The binder, an antibody Fv, covers a largely polar surface near the N-terminus of a carrier domain-containing protein from Methylococcales. This surface comprises the first helix, the aspartate-bearing stretch that follows it, and the end of a later helix. All structures and binding outcomes described here come from computation, and none has been measured.

Target sequence: MDMNKFAKDLLQQALHLDTDITSFNSATPLLGNLAELDSIGVVNVITLIEEQLDCTIEDDEINAEVFETFGSLVNFIQSKQSGYS

Starting design: VH: DVQLQESGPSLVKPSQTLSLTCSVTGDSVANREWSWIRKFPGNRLEYMGFVSVEGEAHYNPSLKSRISITRDTSKNQYYLDLNSVTTEDTATYYCANQDFIYWGQGTLVTVSA VL: DIVLTQSPATLSVTPGNSVSLSCRASQSVKTNLHWYQQKSHESPRLLIKYATQSVSGIPSRFSGSGSGTDFTLSINSVETEDFGMYFCQQRLHDPITFGGGTKLEIK

Computed backbone of the complex, before any changes:
């Protein structure tokens, strides 16, 4: 599975982005550098991950490091997919 | 203002390679993911594949043995090569970005003896 | 491959009336379903993304609904510039696939 494509679709859908983010790479900063990713945006992203992967994300799994870069978000999603299956 | 324009031959003989160029203006070809789509007679659309920002190509499995998508950042272009064409490859070919907001005008390619 | 079945194949309408176009997926695409318009001699234009989300520059008379396998594009008070082909597209499952299209024409 192309986890980069999955994460980009997830961000676009959860945050209702109008901008093209196809250029994001593992180093692209997210939190603090993507205006739509505020406290409500974070909740929307987490909720959509839970829905898409049919998983539950506990509050203690959520921290600023998860949303630091696009790469850290991809790694987090991969960890939930591996544990799920 | 991103703009895309397809170019290449309008007629290709069976068994040859169909080669098309998409010229990009308004952004660097390295900054986005770029795709090829074709529309057959009868209005059926087929997604062919894309090239990523890292320069990796990803293909529709139905075409994987025959298709190549590449890019040249110095010319700000990306390309479609489709090998061993038959008359069934006659279609209008479009270039587009990978979220399908920007499209070229399309170019009709006829495969005929 | 995910098959998207659009109906009706052709829809004739008098300008000012409202219409609904159907797209049904062979398996769930969740909300990753998008709608395009293509007029004669033009490239496709994105109308609705992720089943229901508006697209900048698209008239508000276009709206989308549905999730899973059943999707609808609604055009409230059709205008003469709306005639042409309409396609749905799913991007959840590889490969990306399109529906067969609905032709919207003047009655």
């Amino acid at each position: 599975m192309d986890m980069n494509k999955f994460a980009k679709d997830l961000l676009q859908q959860a945050l209702h982005l109008d901008t093209d983010i196809t250029s994001f790479n593992s180093a692209t900063p997210l939190l603090g550098n993507l205006a739509e990713l505020d406290s409500i945006g974070v909740v929307n992203v987490i909720t959509l991950i839970e829905e898409q992967l049919d998983c539950t994300i506990e509050d203690d799994e959520i921290n600023a490091e998860v949303f630091e870069t696009f790469g850290s978000l991809v790694n987090f999603i991969q960890s939930k997919q591996s544990g799920y299956s | 203002d991103v703009q895309l324009q397809e170019s290449g031959p309008s007629l290709v003989k069976p068994s040859q390679t169909l080669s098309l160029t998409c010229s990009v203006t308004g952004d660097s070809v390295a900054n986005r993911e770029w795709s090829w789509i074709r529309k057959f007679p009868g209005n059926r659309l087929e997604y062919m594949g894309f090239v990523s920002v890292e320069g990796e190509a990803h293909y529709n499995p139905s075409l994987k043995s025959r298709i190549s998508i590449t890019r040249d950042t110095s010319k700000n272009q990306y390309y479609l090569d489709l090998n061993s064409v038959t008359t069934e490859d006659t279609a209008t070919y479009y270039c587009a970005n990978q979220d399908f907001i920007y499209w070229g005008q399309g170019t009709l390619v006829t495969v005929s003896a | 491959d995910i098959v998207l079945t659009q109906s009706p194949a052709t829809l004739s309408v008098t300008p000012g009336n409202s219409v609904s176009l159907s797209c049904r997926a062979s398996q769930s695409v969740k909300t990753n379903l998008h709608w395009y318009q293509q007029k004669s001699h033009e490239s496709p234009r994105l109308l609705i993304k992720y089943a229901t989300q508006s697209v900048s520059g698209i008239p508000s008379r276009f709206s989308g609904s549905g999730s899973g396998t059943d999707f609808t594009l609604s055009i409230n008070s059709v205008e003469t510039e709306d005639f042409g082909m309409y396609f749905c597209q799913q991007r959840l499952h590889d490969p990306i696939t399109f529906g067969g299209g609905t032709k919207l024409e003047i009655k």

Numbering runs sequentially along each chain, without an antibody numbering scheme. Binder residues are marked VH or VL, and unmarked residues belong to the target. Each candidate is made from and compared with the parent, the best design up to that point.

## Candidate 1

VH E33S + VL T31V comes out behind the starting design in the prediction. In the parent, VH E33 in CDR-H1 forms a salt bridge with K8 and lies against T22, which it hydrogen-bonds through backbone. VL T31 in CDR-L1 hydrogen-bonds to Q13. Serine lacks the charge and valine the hydroxyl, so either could be costly, but the candidate cannot be placed reliably on the target.

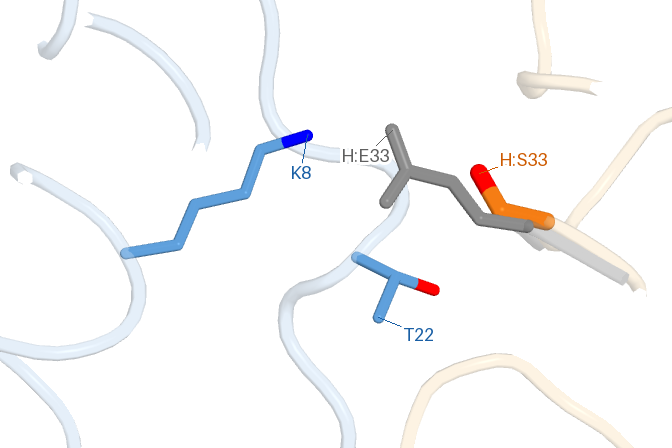
VH E33S near K8 and T22, overlaid on the parent's pose, with the old side chain gray, the new one orange and target residues blue. Each close-up shows one of several predicted models, with close polar atoms joined by dashes; some don't hold up in repeat predictions, and the text doesn't count them.

## Candidate 2

Predicted binding is reduced by VL T31N + VL Y50G. VL Y50 in CDR-L2 hydrogen-bonds to D9 and Q12 and rests against Q12 and Q13 on the first helix. Glycine removes that whole side chain, while asparagine changes the shape of Q13's partner at VL 31. The modelled pose is uncertain, so their effects cannot be traced.

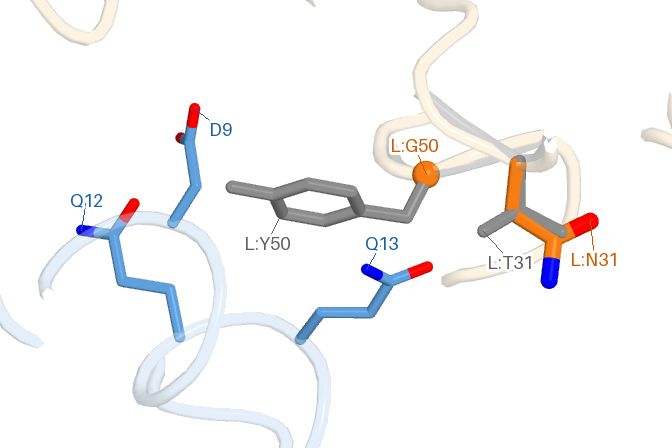
VL Y50G and VL T31N near D9, Q12 and Q13, overlaid on the parent's pose.

## Candidate 3

VH R32A + VL L92V is computed to be unfavorable. VH R32 in CDR-H1 lies against D20 and forms a salt bridge with it, whereas VL L92 in CDR-L3 only grazes Q52. Losing the charge pair is the likelier cause, although no dependable pose is available to confirm this.

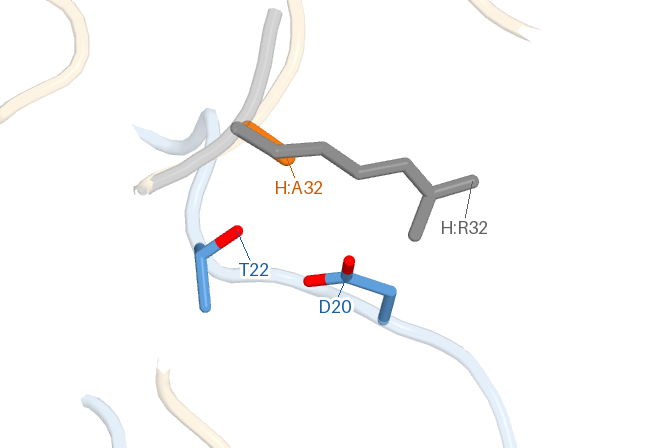
VH R32A with target residues D20 and T22.

## Candidate 4

With VL Y50S + VL L92K, the candidate falls behind in the prediction. Serine keeps a hydroxyl but lacks the reach and flat face that tyrosine offers D9, Q12 and Q13. Lysine adds a charge where leucine had only marginal contact with Q52. The binding geometry is again unresolved, and the starting design remains the parent.

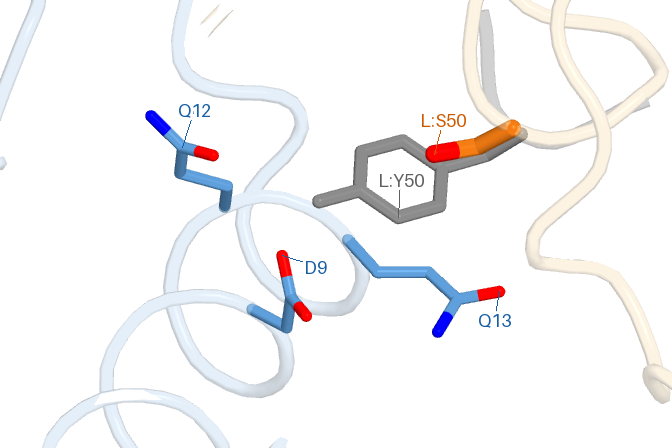
VL Y50S near D9, Q12 and Q13, overlaid on the parent's pose.

## Candidate 5

VH F50Y + VL Y50F comes out far ahead in the prediction and becomes the parent. In CDR-H2, VH F50 only brushes D2, while tyrosine packs against it and hydrogen-bonds to D2 and N4. VL F50 gives up the hydrogen bonds to D9 and Q12 but lies across D9, Q12 and Q13.

Elsewhere, VL R91 gains a salt bridge with D9, VH E33 a hydrogen bond to N4, and VL L92 contact with F6, while VL K30 loses its bond to the Q52 backbone. The VH hydroxyl may anchor the target's N-terminus, and removing the VL hydroxyl may free D9 for arginine. Neither replacement is tested alone.

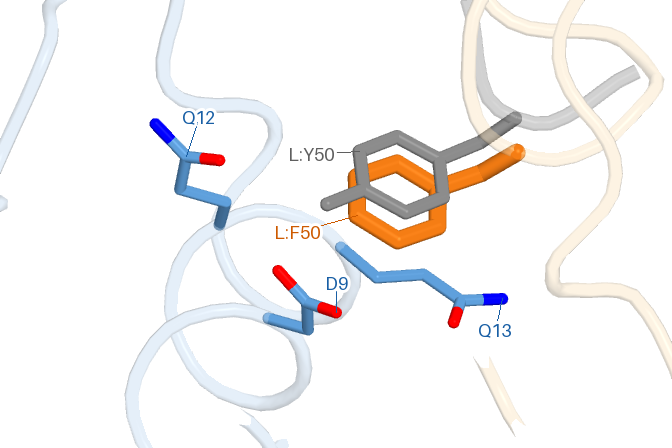
VL Y50F with target residues D9, Q12 and Q13.

## Candidate 6

VH Y50N + VH E54Y + VH H58N greatly reduces predicted binding. In the parent's CDR-H2, VH Y50 engages D2 and N4, VH H58 rests on D2, and VH E54 skims N25 and S26. None of the new residues keeps a stable target contact, and the asparagines are probably too short. The VH E33–N4, VH V53–S23 and VL R91–D9 contacts also disappear.

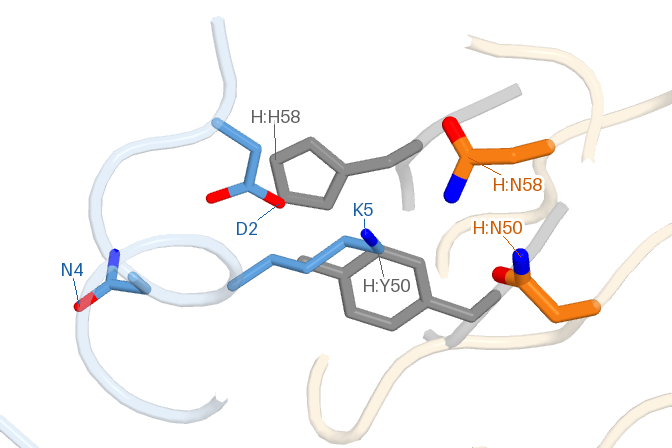
VH Y50N and VH H58N with target residues D2, N4 and K5.

## Candidate 7

VH E33D + VL F50R is computed to be strongly unfavorable. Aspartate retains the links to N4, K8 and T22, though it no longer packs against K8. Arginine touches Q12 and hydrogen-bonds to the L17 backbone, but abandons the ring's coverage of D9 and Q13, which seems the larger disruption. Packing also lapses between VH R32 and D20, VH V53 and S23, and VL K30 and Q52.

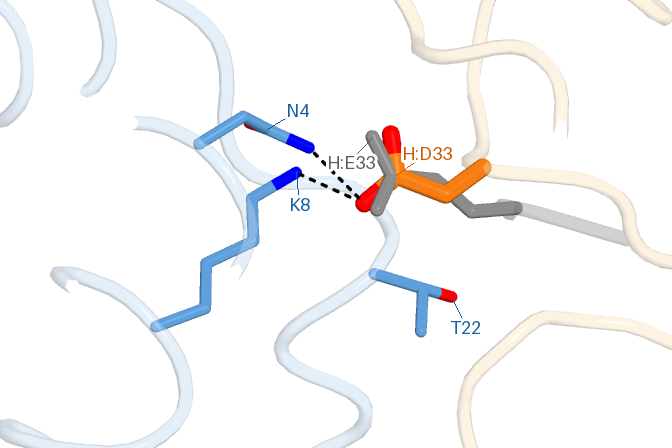
VH E33D with target residues N4, K8 and T22.

## Candidate 8

The prediction puts VL F50V + VL I96F far behind the parent. Valine is hydrophobic but probably too small to span D9, Q12 and Q13. In CDR-L3, phenylalanine may crowd the place where VL I96 meets K5. Both explanations are tentative because the complex has no reliable pose.

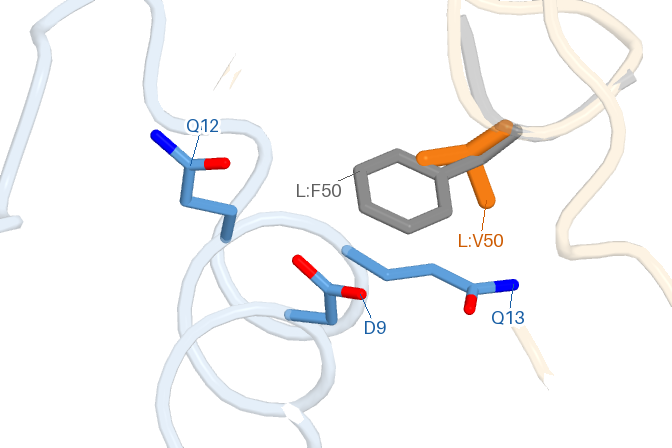
VL F50V near D9, Q12 and Q13, overlaid on the parent's pose.

## Candidate 9

Predicted binding is improved by VH S52A + VH I101R, and both replacements carry forward. VH 52 in CDR-H2 stays at the fringe of N4 as either residue. In CDR-H3, VH I101 scarcely reaches D18, whereas arginine packs against it and hydrogen-bonds to its backbone. A long, positive side chain plausibly suits this acidic loop, though its effect is not isolated. VH D99 loses a hydrogen bond to Q12.

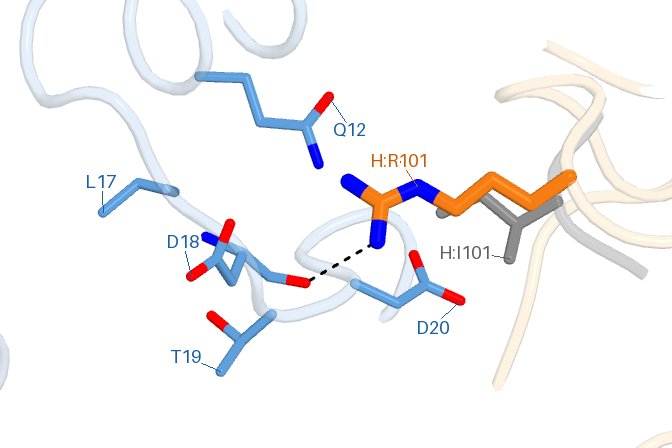
VH I101R with target residues Q12, L17, D18, T19 and D20.

## Candidate 10

VH E33D + VH A57T leaves predicted binding essentially unchanged, so the parent stands. Aspartate keeps the N4 hydrogen bond, K8 salt bridge and T22 packing, and adds a backbone-to-backbone bond with T22. VH 57 in CDR-H2 has no lasting target contact before or after. New packing of VH R32 on S23, VH D99 on T22 and VH Y102 on D20 accompanies the loss of VH V53 from S23.

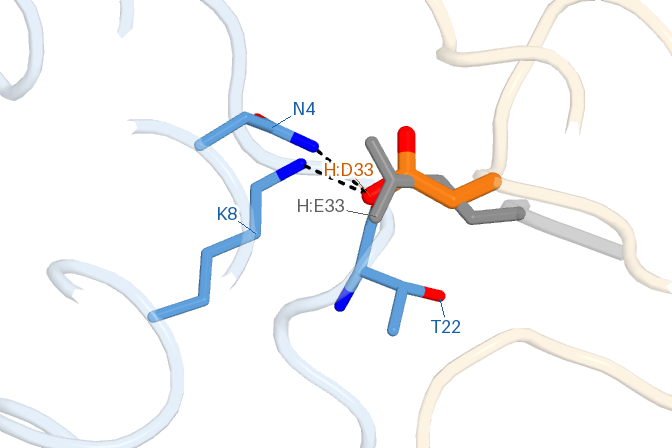
VH E33D with target residues N4, K8 and T22.

## Candidate 11

VH N31D + VH E33D comes out about level in the prediction and is not retained. VH 31 in CDR-H1 remains peripheral to T22 and S23, and VH D33 again holds N4, K8 and T22. VH D99 gains contact with D20 as VH V53 leaves S23. The shorter acid appears tolerated at VH 33, which points to VL F50R as the main liability in candidate 7.

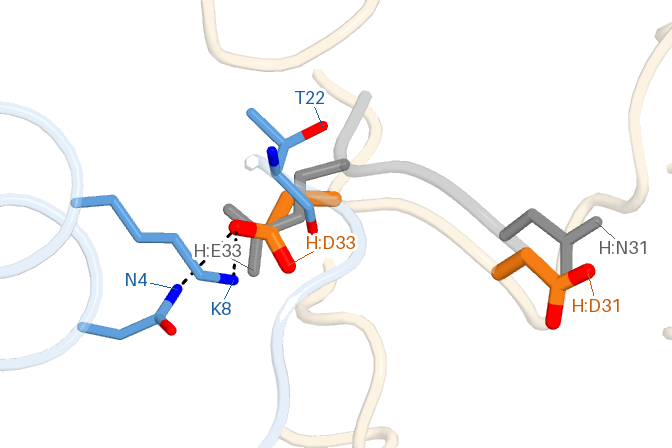
VH E33D and VH N31D with target residues N4, K8 and T22.

## Candidate 12

VH V53Y + VL Q53N is unfavorable in the computation. Tyrosine extends the CDR-H2 contact from S23 to N25. In CDR-L2, VL Q53 hydrogen-bonds to H16 and the Q13 backbone and packs against H16, but the shorter asparagine hardly reaches H16. VH R101 also loses its bond to the D18 backbone. These losses may outweigh the added aromatic contact.

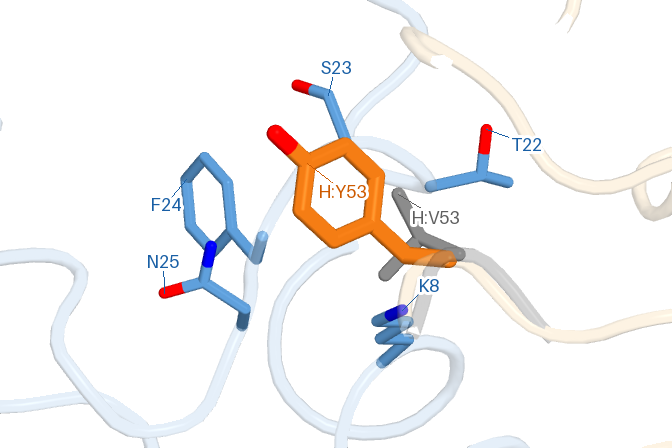
VH V53Y with target residues K8, T22, S23, F24 and N25.

## Candidate 13

For VH H58L + VL R91W, predicted binding is reduced. Leucine packs on D2, which histidine only grazes in this parent. Tryptophan lies against D9 but loses the salt bridge with it and the backbone hydrogen bond to K5 that VL R91 makes from CDR-L3. VL D94 also loses its salt bridge with K5. Extra packing and a new VL N32–Q52 hydrogen bond apparently do not compensate for the lost charge pairs.

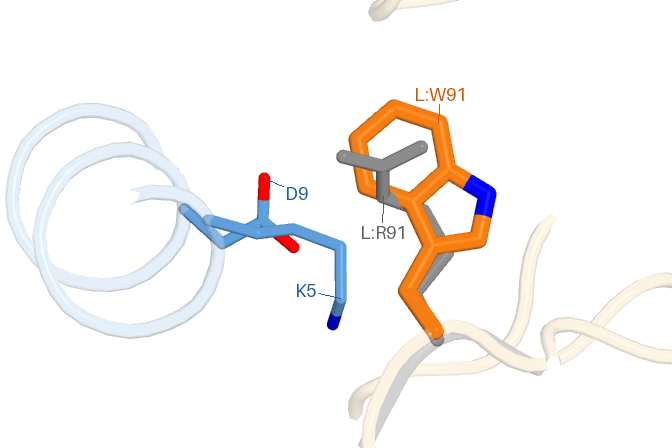
VL R91W with target residues K5 and D9.

## Candidate 14

VH E33D + VH Q98G + VL L92F is computed to be favorable and becomes the parent. VH D33 keeps N4 and K8 and adds the backbone-to-backbone bond with T22. Glycine in CDR-H3 removes a side chain that only skirts K5 and T22. VL F92 extends leucine's packing on F6 to include Q52. VH R32 gains S23 and VH D99 gains T22, while VH V53 leaves S23.

Because VH E33D brings no predicted gain in candidates 10 and 11, the larger ring, the room freed by glycine, or the combination is the more likely source.

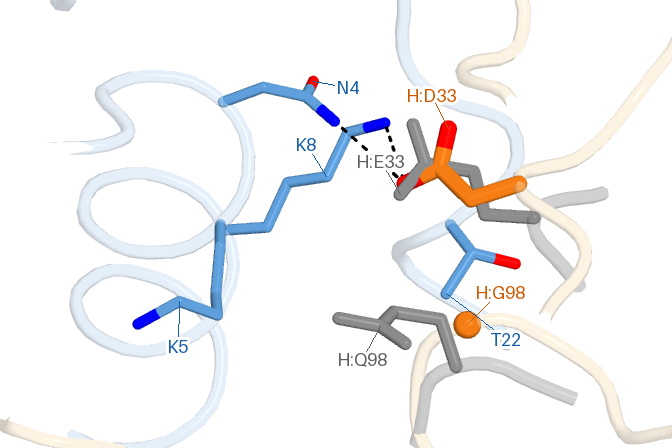
VH E33D and VH Q98G with target residues N4, K5, K8 and T22.

## Candidate 15

VH D33Y + VL F50L + VL F92P falls far behind in the prediction. Tyrosine puts a bulky, neutral ring in place of the acid that pairs with K8. Leucine removes the aromatic face over D9, Q12 and Q13, and proline removes the one against F6 and Q52 while constraining the loop. With no trustworthy pose, the loss cannot be apportioned.

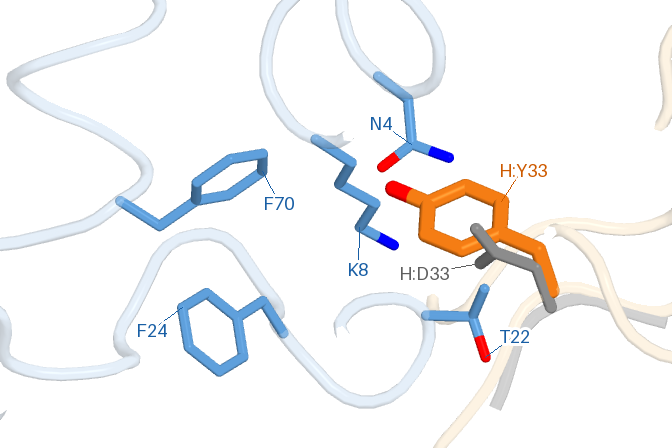
VH D33Y near N4, K8, T22, F24 and F70, overlaid on the parent's pose.

## Candidate 16

Restoring starting residues with VH D33E + VL F50Y reduces predicted binding. Glutamate keeps contact with N4, K8 and T22 and adds a salt bridge with K5. Tyrosine keeps the ring's packing and regains hydrogen bonds to D9 and Q12. These local gains do not explain the outcome. Losses elsewhere, of VH R32–S23, VH E54–S26 and VH H58–D2, suggest a subtly poorer overall fit.

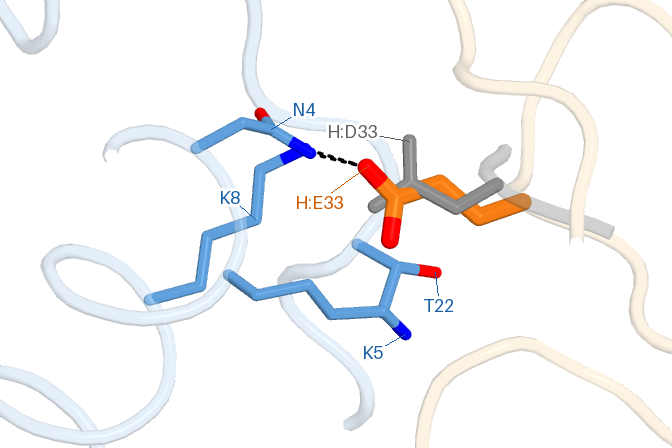
VH D33E with target residues N4, K5, K8 and T22.

## The final design and what the target favors

Candidate 14 is the best design, far ahead of the start in the prediction and with a confidently modelled interface. It carries VH E33D + VH F50Y + VH S52A + VH Q98G + VH I101R + VL Y50F + VL L92F.

Final design: VH: DVQLQESGPSLVKPSQTLSLTCSVTGDSVANRDWSWIRKFPGNRLEYMGYVAVEGEAHYNPSLKSRISITRDTSKNQYYLDLNSVTTEDTATYYCANGDFRYWGQGTLVTVSA VL: DIVLTQSPATLSVTPGNSVSLSCRASQSVKTNLHWYQQKSHESPRLLIKFATQSVSGIPSRFSGSGSGTDFTLSINSVETEDFGMYFCQQRFHDPITFGGGTKLEIK

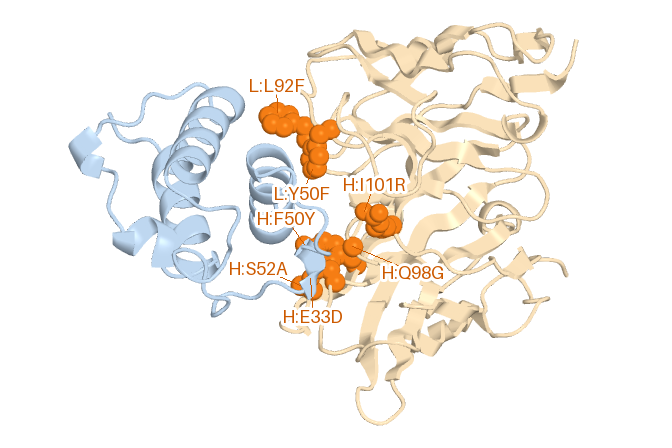
The final complex, with the target pale blue, the binder pale orange and side chains that differ from the start as orange spheres.

The predictions favor aromatic rings at well-defined places: tyrosine at VH 50 to hydrogen-bond with D2 and N4, phenylalanine at VL 50 across D9, Q12 and Q13, and phenylalanine at VL 92 against F6 and Q52. These preferences are inferred from combined replacements.

Around the rings, the predictions favor matched charges and polar side chains with enough reach. VH 33 calls for an acid facing K8, with aspartate in the best design. VH R32 pairs with D20, VL R91 with D9, and framework residue VL K49 with D18, while VL Q53 reaches H16 and VL T31 meets Q13. VH R101 accompanies a predicted gain, but its D18 contact is not evident in the final model.

The computed results argue against small, aliphatic or charged residues at VL 50, neutralizing VH 32, VH 33 or VL 91, and shortening VH 50 or VL 53. They also caution against adding hydrogen bonds for their own sake, since a candidate can gain them locally and still come out behind.